Tuning a minibinder against a Deinococcus GIY-YIG nuclease family protein

The starting design is a 92-residue minibinder that rests its helices 1 and 4 against a GIY-YIG nuclease family protein from Deinococcus. All structures and binding effects here are computed estimates, untested by experiment.

Target (possibly a single domain): MTQTQPRVYKNFTPRMGVYVLRCPASDLTLLDLSPHVEGGVNRVRFQLDAGVYPDKDIQRRWTASGPDAFELEVLDELAYDPSKPADHDYSDELTELESLHRERLSLEPRPRNARGLR

Starting binder: DAELRERLALFREVLVKFPPEVYERMRALIDFVIRERRRGVPIREIIEELKRRFREELPRIPREYRRRVLRIFRNMLHALWLVAQREEERRQ

Here is the predicted structure of the unmutated complex.
């Protein structure tokens, strides 16, 4: 198996960053980070629409109230660093960006082993 | 521009949660960015001088806040790099 990842090109560079699920009526705000942030939003929307989102309380609220009661969107984008190689792992930088927004929004720190919106 | 102003406002919003001594030191760095941008200094030169100034400020930040302050600074650098990338893309 080749270990070389495709070079990032301007037209095919995934946007990386932080995305958010909010429900204003219930004061719900959940964040996650992703190296493919638009893909993260699309995956969560697909799961919620299909009724298979892992968090059953969130799924129930989505199903009962409908998508218009929620805001599911990219919250912030992390810029690529030109001084780094094209295959640089931005996990630490993404964690720092998400932590900034958690502090701004007075949210709990990201859980240690969290996967997905928390 | 409008996007840079939005990013700097975000950093101020986080910084107001810190003690006044920390807030004032970090706000001075934001003010530096704004001033130099108004003077037409290239964004990449602003970034390099900002790094130099931050190195001087960090030891003056109380130890318990340094990790959080470093996080804000790294986010500010990334925001400035985004502006630089977009300016280069517009010239092409």
């Amino acid at each position: 198996m080749t270990q070389t990842q495709p070079r990032v090109y301007k037209n095919f560079t995934p946007r990386m960053g932080v995305y958010v699920l909010r429900c204003p009526a219930s004061d719900l705000t959940l964040l996650d980070l992703s190296p493919h942030v638009e893909g993260g939003v699309n995956r969560v929307r697909f799961q919620l629409d299909a009724g298979v989102y892992p968090d059953k309380d969130i799924q129930r609220r989505w199903t009962a109230s409908g998508p218009d009661a929620f805001e599911l969107e990219v919250l912030d984008e992390l810029a690529y660093d030109p001084s780094k190689p094209a295959d640089h792992d931005y996990s630490d930088e993404l964690t720092e960006l998400e932590s900034l927004h958690r502090e701004r929004l007075s949210l709990e720190p990201r859980p240690r082993n969290a996967r997905g919106l928390r | 521009d409008a996007e840079l102003r939005e990013r700097l406002a975000l950093f101020r919003e986080v910084l107001v949660k810190f003690p006044p001594e920390v807030y004032e030191r970090m706000r001075a760095l934001i003010d530096f960015v704004i001033r130099e941008r108004r003077r037409g200094v290239p964004i990449r030169e602003i970034i390099e001088e900002l790094k130099r100034r931050f190195r001087e400020e960090l030891p003056r930040i109380p130890r318990e806040y340094r990790r959080r302050v470093l996080r804000i600074f790294r986010n500010m650098l990334h925001a400035l790099w985004l502006v630089a990338q977009r300016e280069e893309e517009r010239r092409q």

Binder helix 1 lies against the target helix bearing L100, H101, E103 and R104. Binder helix 4 runs from target E103 past E96 to the strand and loop around L78 and A79. Each step mutates the current lead, initially this design.

Q: Step 1 introduces F11W, F18S and R71K. Binder F11 (helix 1) packs against target L100, F18 (a loop) grazes target E103, and R71 (helix 4) meets target E96 and S99. What happens to binding?

A: Predicted binding stays put, and the lead stands. W11 and S18 make no steady contact, while K71 touches target E96 and L100, hydrogen-bonds to S99 and salt-bridges to E103. Gains and losses may cancel.

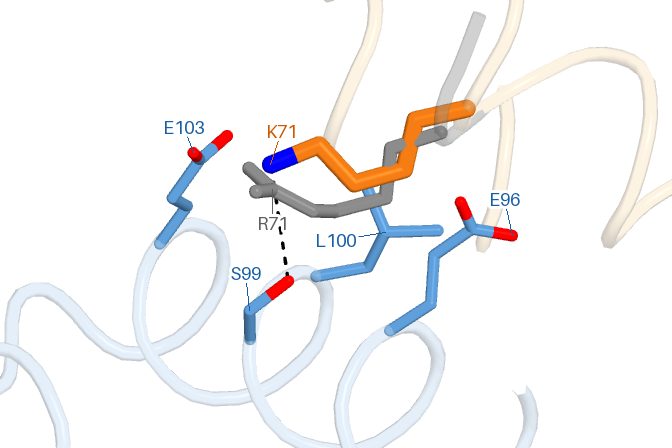
R71K beside target E96, S99, L100 and E103, with the old side chain gray, the new one orange and target residues blue. Throughout, dashed lines are the polar contacts of just the one model drawn; only those that persist from model to model count as bonds in the text.

Q: Binder R68, in helix 4, forms a salt bridge with target E103. Does R68V make a weaker binder?

A: Yes, much weaker by prediction, with no reliable pose. Valine is short and uncharged, so the lost bridge is the likely cause.

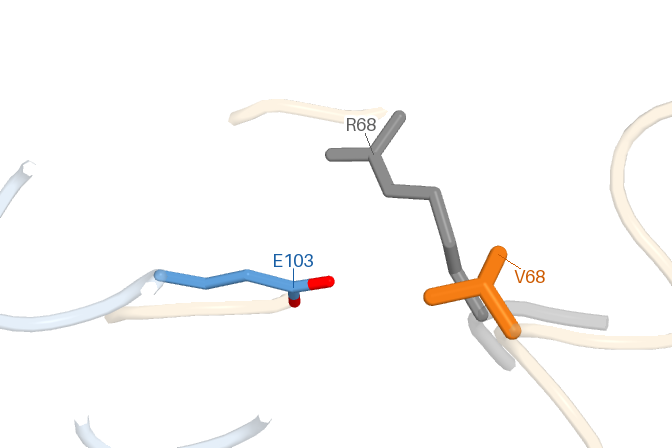
R68V beside target E103.

Q: In binder helix 1, L10 touches target H101 and R104, and V14 touches target L100, E103 and R104. In helix 4, Q85 brushes target A79 and Y80. Would L10A, V14L and Q85G together make a poorer binder?

A: Yes, a far poorer one is predicted, with no dependable placement. Alanine may leave a gap, leucine may crowd and glycine may loosen the helix, but the effects cannot be separated.

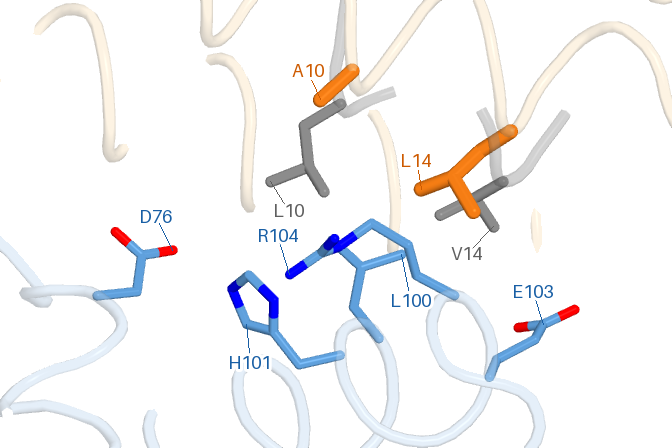
V14L and L10A near target L100, H101, E103 and R104.

Q: Binder H78, in helix 4, rests on target L78. Does H78Y render the binder less effective?

A: No, it is predicted to be far more effective and becomes the current lead. Y78 keeps target L78, reaches D81 and E93, and hydrogen-bonds to the A79 backbone. The longer, hydroxyl-tipped ring probably bridges to a loop that histidine cannot engage.

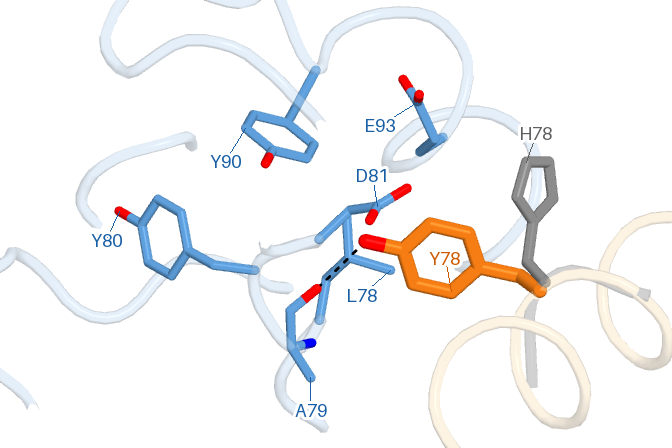
H78Y near target L78, A79, D81 and E93, with the old binder laid onto the new pose.

Q: Binder N75, in helix 4, now touches target E96 and L100 and hydrogen-bonds to the E96 backbone. Is N75S likely to harm binding?

A: Yes, the predicted harm is large. S75 only skims target E96, and binder R71 loses its salt bridge to that residue. Serine seems too short to fill the site.

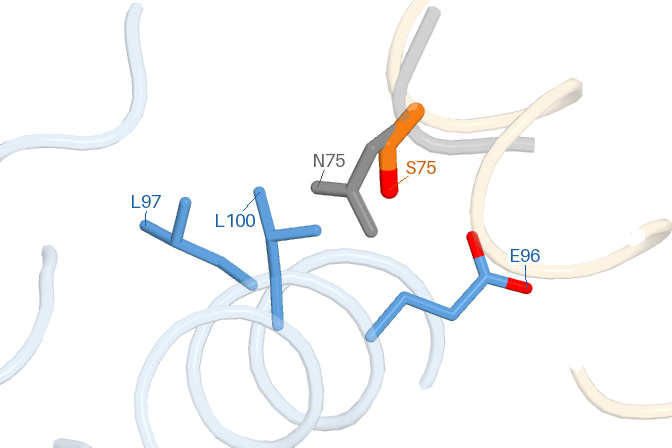
N75S beside target E96, L97 and L100.

Q: Binder R7, in helix 1, salt-bridges to target D76. True or false: R7P would boost affinity.

A: False; predicted affinity drops sharply, and no convincing pose emerges. Proline removes the charge pair and may also distort the helix.

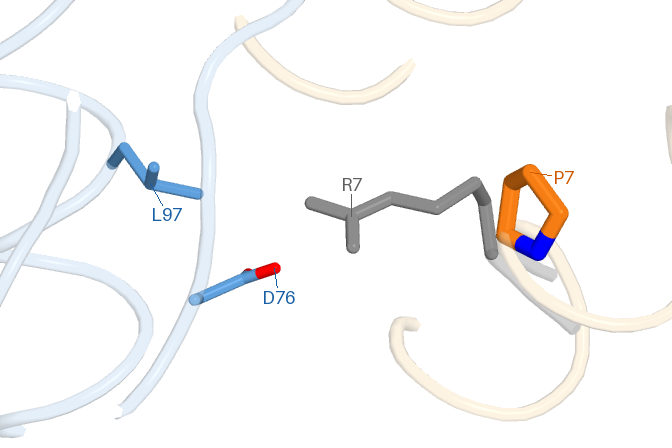
R7P near target D76 and L97, with the variant laid onto the earlier design's pose.

Q: Binder V83, in helix 4, has no steady target contact. What does V83A do to binding?

A: Modeled binding holds level, and the mutation is not kept. Binder L82 regains a contact with target A79, but A83 stays off the interface, which probably explains the tolerance.

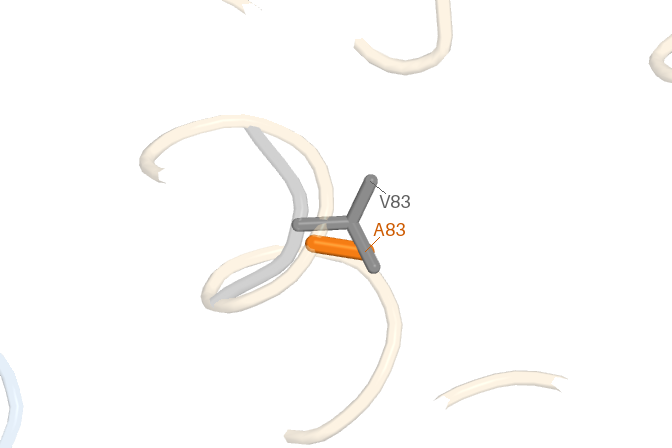
V83A, with no target residue close enough to draw.

Q: Binder L10 now touches target L100 and H101, Y78 spans target L78, A79, D81 and E93, and R86 has no steady partner. Do L10I, Y78H and R86Q weaken binding?

A: Yes, greatly, in the prediction. The pose shifts, I10 meets target H101 and R104, H78 keeps only target L78, and Q86 remains unpaired. Given step 4, losing tyrosine probably explains much of this.

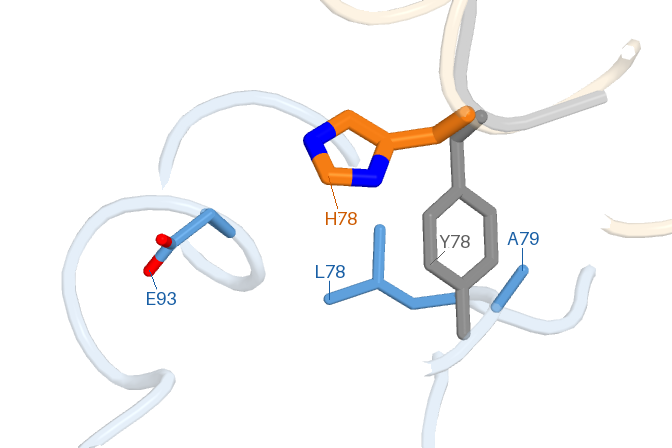
Y78H near target L78, A79 and E93, with the old binder laid onto the new pose.

Q: Binder K17, in helix 1, lies against target R104 and hydrogen-bonds to its backbone and to S106. Suppose K17R were present. Would the binder be poorer?

A: Yes, it is expected to be much poorer. R17 retains only the bond to target S106. The charge is unchanged, so arginine's broad tip likely fits worse than lysine's compact amine.

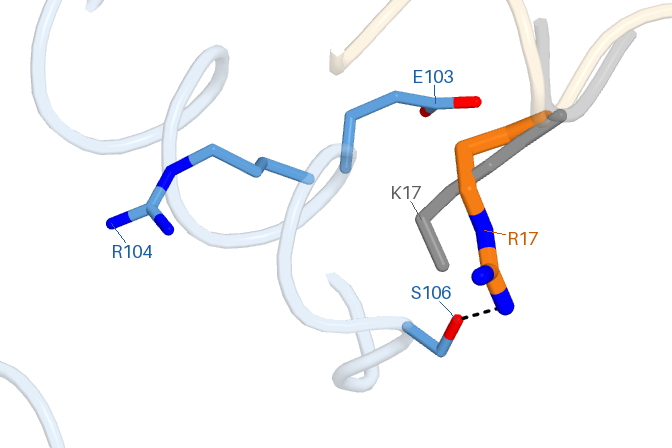
K17R beside target E103, R104 and S106.

Q: Binder N75 sits against target E96 and L100, bonded to the E96 backbone. Does N75F make the binder less effective?

A: Yes, far less, as modeled. F75 touches target L78, E96, L97 and L100, but the hydrogen bond goes, and binder L10 loses target L100 and H101. The bulky ring may disturb how helix 1 sits.

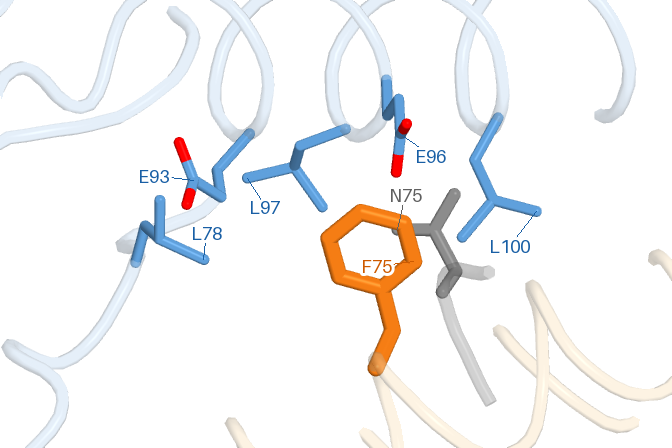
N75F among target L78, E96, L97 and L100.

Q: Binder E89, late in helix 4, hardly reaches target P82. Is E89R likely to be harmful?

A: Yes, predicted binding falls steeply. R89 settles against target P82, while binder R68 and I72 lose packing against target E103 and L100, respectively. The contacts do not readily explain so large a fall.

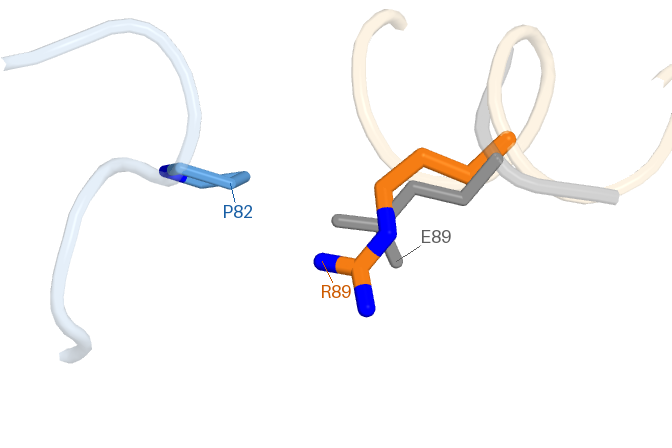
E89R beside target P82.

Q: Binder K17 holds target R104 and S106, Y78 bonds to target A79, and W81 (helix 4) bonds to target D81 and S83. True or false: K17D, Y78H and W81R would raise affinity.

A: False; computed affinity plunges, leaving no trustworthy pose. Losing tyrosine and placing an acid near target E103 are both plausible causes, and R81's share is unknown.

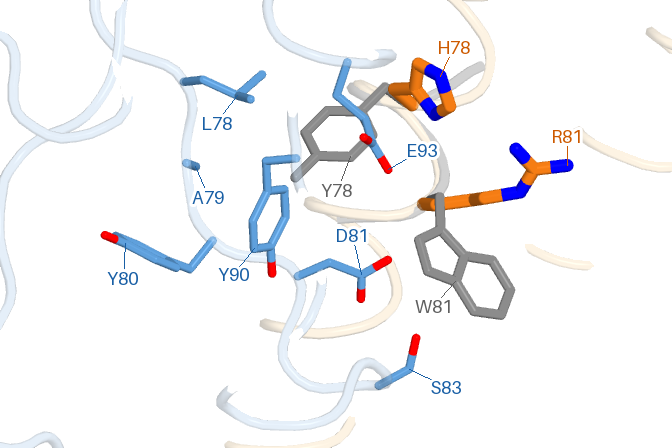
Y78H and W81R near target L78, A79, D81 and S83, with the variant laid onto the earlier design's pose.

Q: Binder F18 grazes target E103, R71 salt-bridges to target E96 and bonds to S99, and E89 skims target P82. What follows from F18K, R71Y and E89L?

A: Predicted binding decreases greatly. K18 gains a salt bridge to target E103, but Y71 merely leans on target E96, and L89 has no steady contact. Losing the charge at 71 may matter, though no variant isolates it.

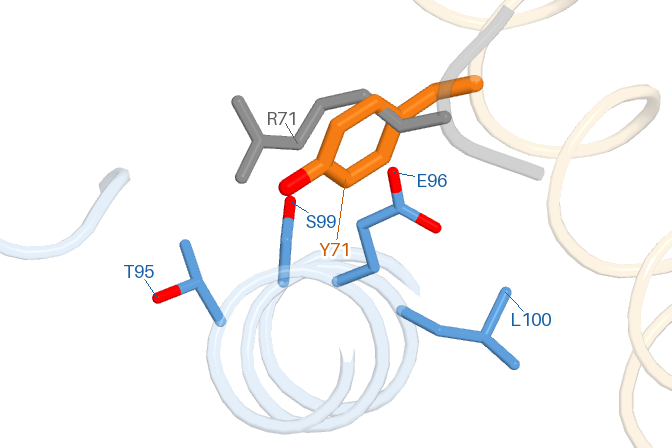
R71Y beside target E96, S99 and L100.

Q: Binder N75 bonds to the target E96 backbone, W81 bonds to target D81 and S83, and Q85 touches target P82. Do N75L, W81L and Q85H make a weaker binder?

A: No, predicted binding is about unchanged, and the lead stands. L75 packs against target E96, L97 and L100, and L81 against target A79, D81 and P82. H85 keeps target P82 and bonds to the Y80 backbone. Leucine, close to asparagine in size, may fit where serine and phenylalanine do not, although the other mutations could mask a cost.

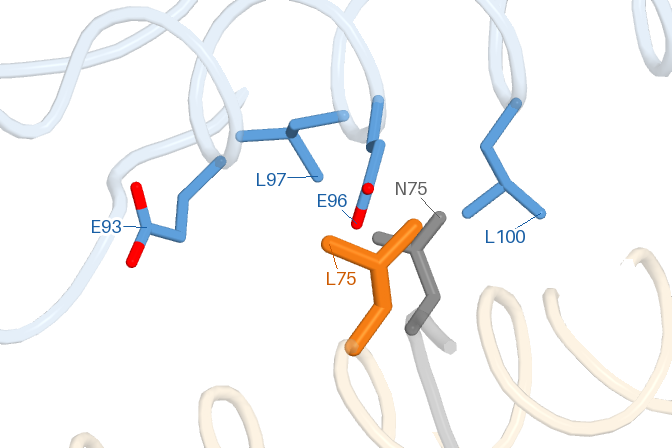
N75L among target E93, E96, L97 and L100.

Q: Binder Y78 touches target L78, D81 and E93 and bonds to the A79 backbone. Would Y78F give a poorer binder?

A: Yes, far poorer by prediction, with no credible pose. Only the hydroxyl is removed, which suggests that its hydrogen bond is central to tyrosine's advantage.

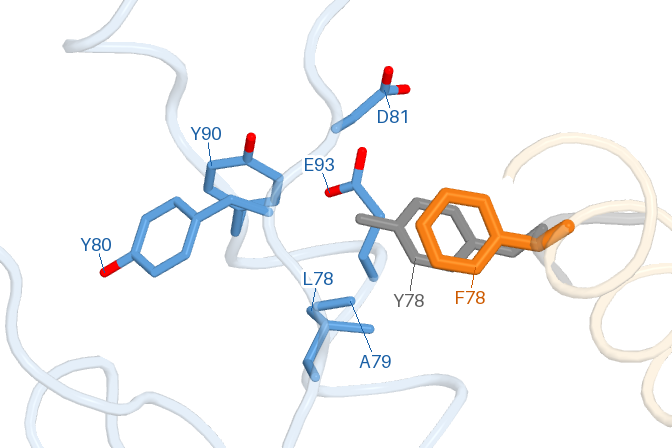
Y78F near target L78, A79, D81 and E93.

Q: Binder R7 pairs with target D76, I72 (helix 4) touches target L100, and terminal Q92 has no steady partner. Do R7H, I72V and Q92D render the binder less effective?

A: Yes, it is predicted to be much less effective and cannot be placed reliably. Histidine, like proline, lacks arginine's reach and dependable charge, but the other mutations may contribute.

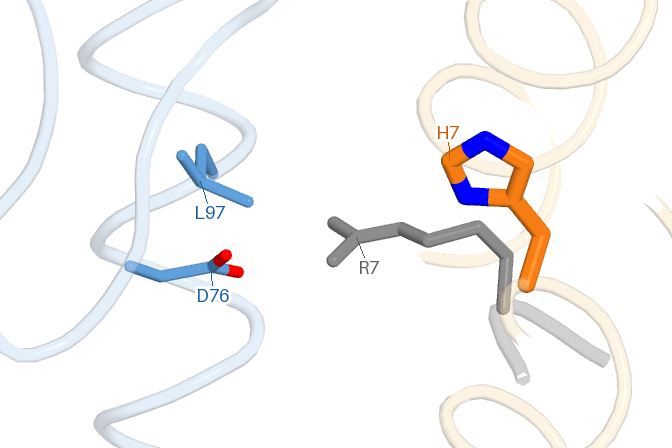
R7H near target D76 and L97, with the variant laid onto the earlier design's pose.

Q: Binder R68 both packs against and salt-bridges to target E103. Is R68N likely to hurt binding?

A: Yes, severely, in the model, and the pose becomes uncertain. Polar asparagine fares poorly just as valine does, suggesting a need for length and positive charge.

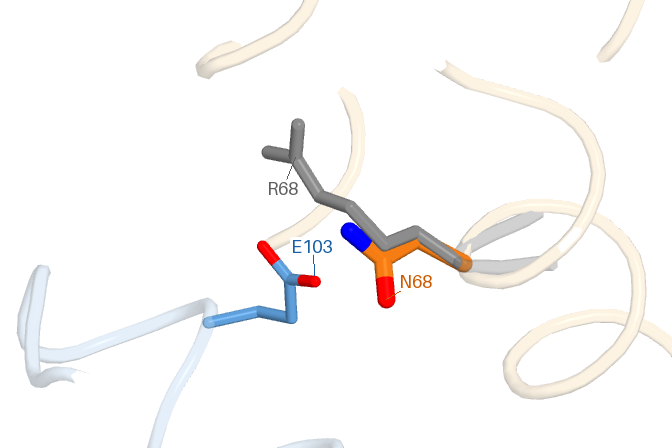
R68N near target E103, with the variant laid onto the earlier design's pose.

Q: Binder K17 engages target R104 and S106, I72 touches target L100, and W81 bonds to target D81 and S83. True or false: K17D, I72F and W81S would boost affinity.

A: False; expected affinity falls far, with no settled pose. Aspartate cannot donate lysine's hydrogen bonds, and phenylalanine may crowd target L100, but neither is tested alone.

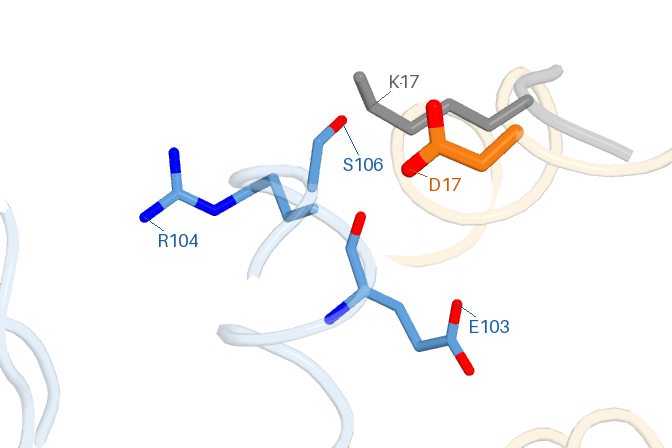
K17D near target E103, R104 and S106, with the variant laid onto the earlier design's pose.

Q: Binder E6 (helix 1) and V83 lack steady target contacts, while W81 bonds to target D81 and S83. What happens with E6R, W81K and V83A?

A: Predicted binding increases, and this becomes the current lead. K81 salt-bridges to target D81 and bonds to S83, despite the like charge of target K84 nearby. R6 and A83 stay unpaired, while binder R7 gains a bond to the target E77 backbone and binder Q85 one to target D81. The new charge pair may help, and V83A alone is neutral, but W81K and E6R cannot be disentangled.

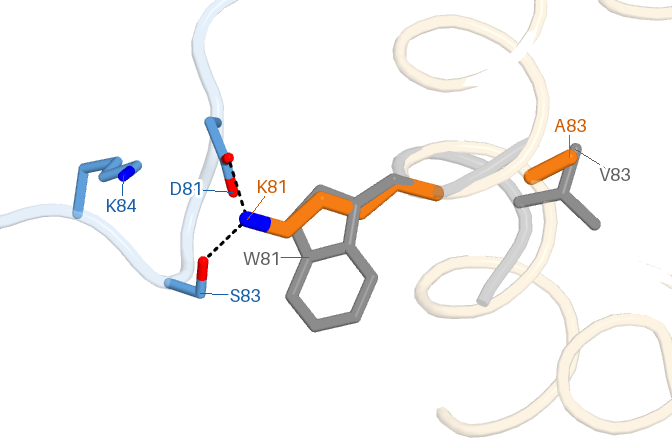
W81K and V83A, with target D81, S83 and K84.

The best design overall carries H78Y, E6R, W81K and V83A. It is predicted to bind far better than the start, through a confidently modeled interface.

Final binder: DAELRRRLALFREVLVKFPPEVYERMRALIDFVIRERRRGVPIREIIEELKRRFREELPRIPREYRRRVLRIFRNMLYALKLAAQREEERRQ

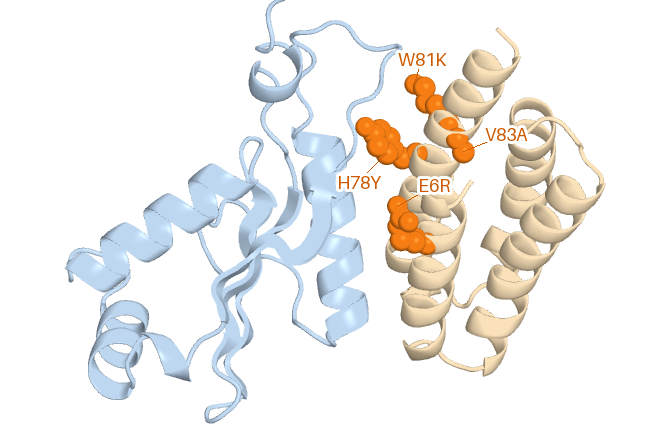
The final complex, with the target pale blue, the binder pale orange and side chains that differ from the start as orange spheres.

Against this target, the predictions favor tyrosine at binder position 78, bonded to the target A79 backbone. They also favor long, positive side chains facing the target's acids: binder R68 at target E103, R7 at D76 and, more tentatively, R71 near E96 and K81 at D81. Binder position 17 prefers lysine for target R104 and S106, and position 75 appears to need a medium-sized side chain such as asparagine. Binder L10, V14 and I72 supply nonpolar packing around target L100, though none is tested alone.

The predictions argue against histidine or phenylalanine at binder position 78, short neutral residues at 68, proline at 7, serine or phenylalanine at 75, and arginine at 17 or 89. Even swaps that look conservative, or that add contacts, can be costly in these models.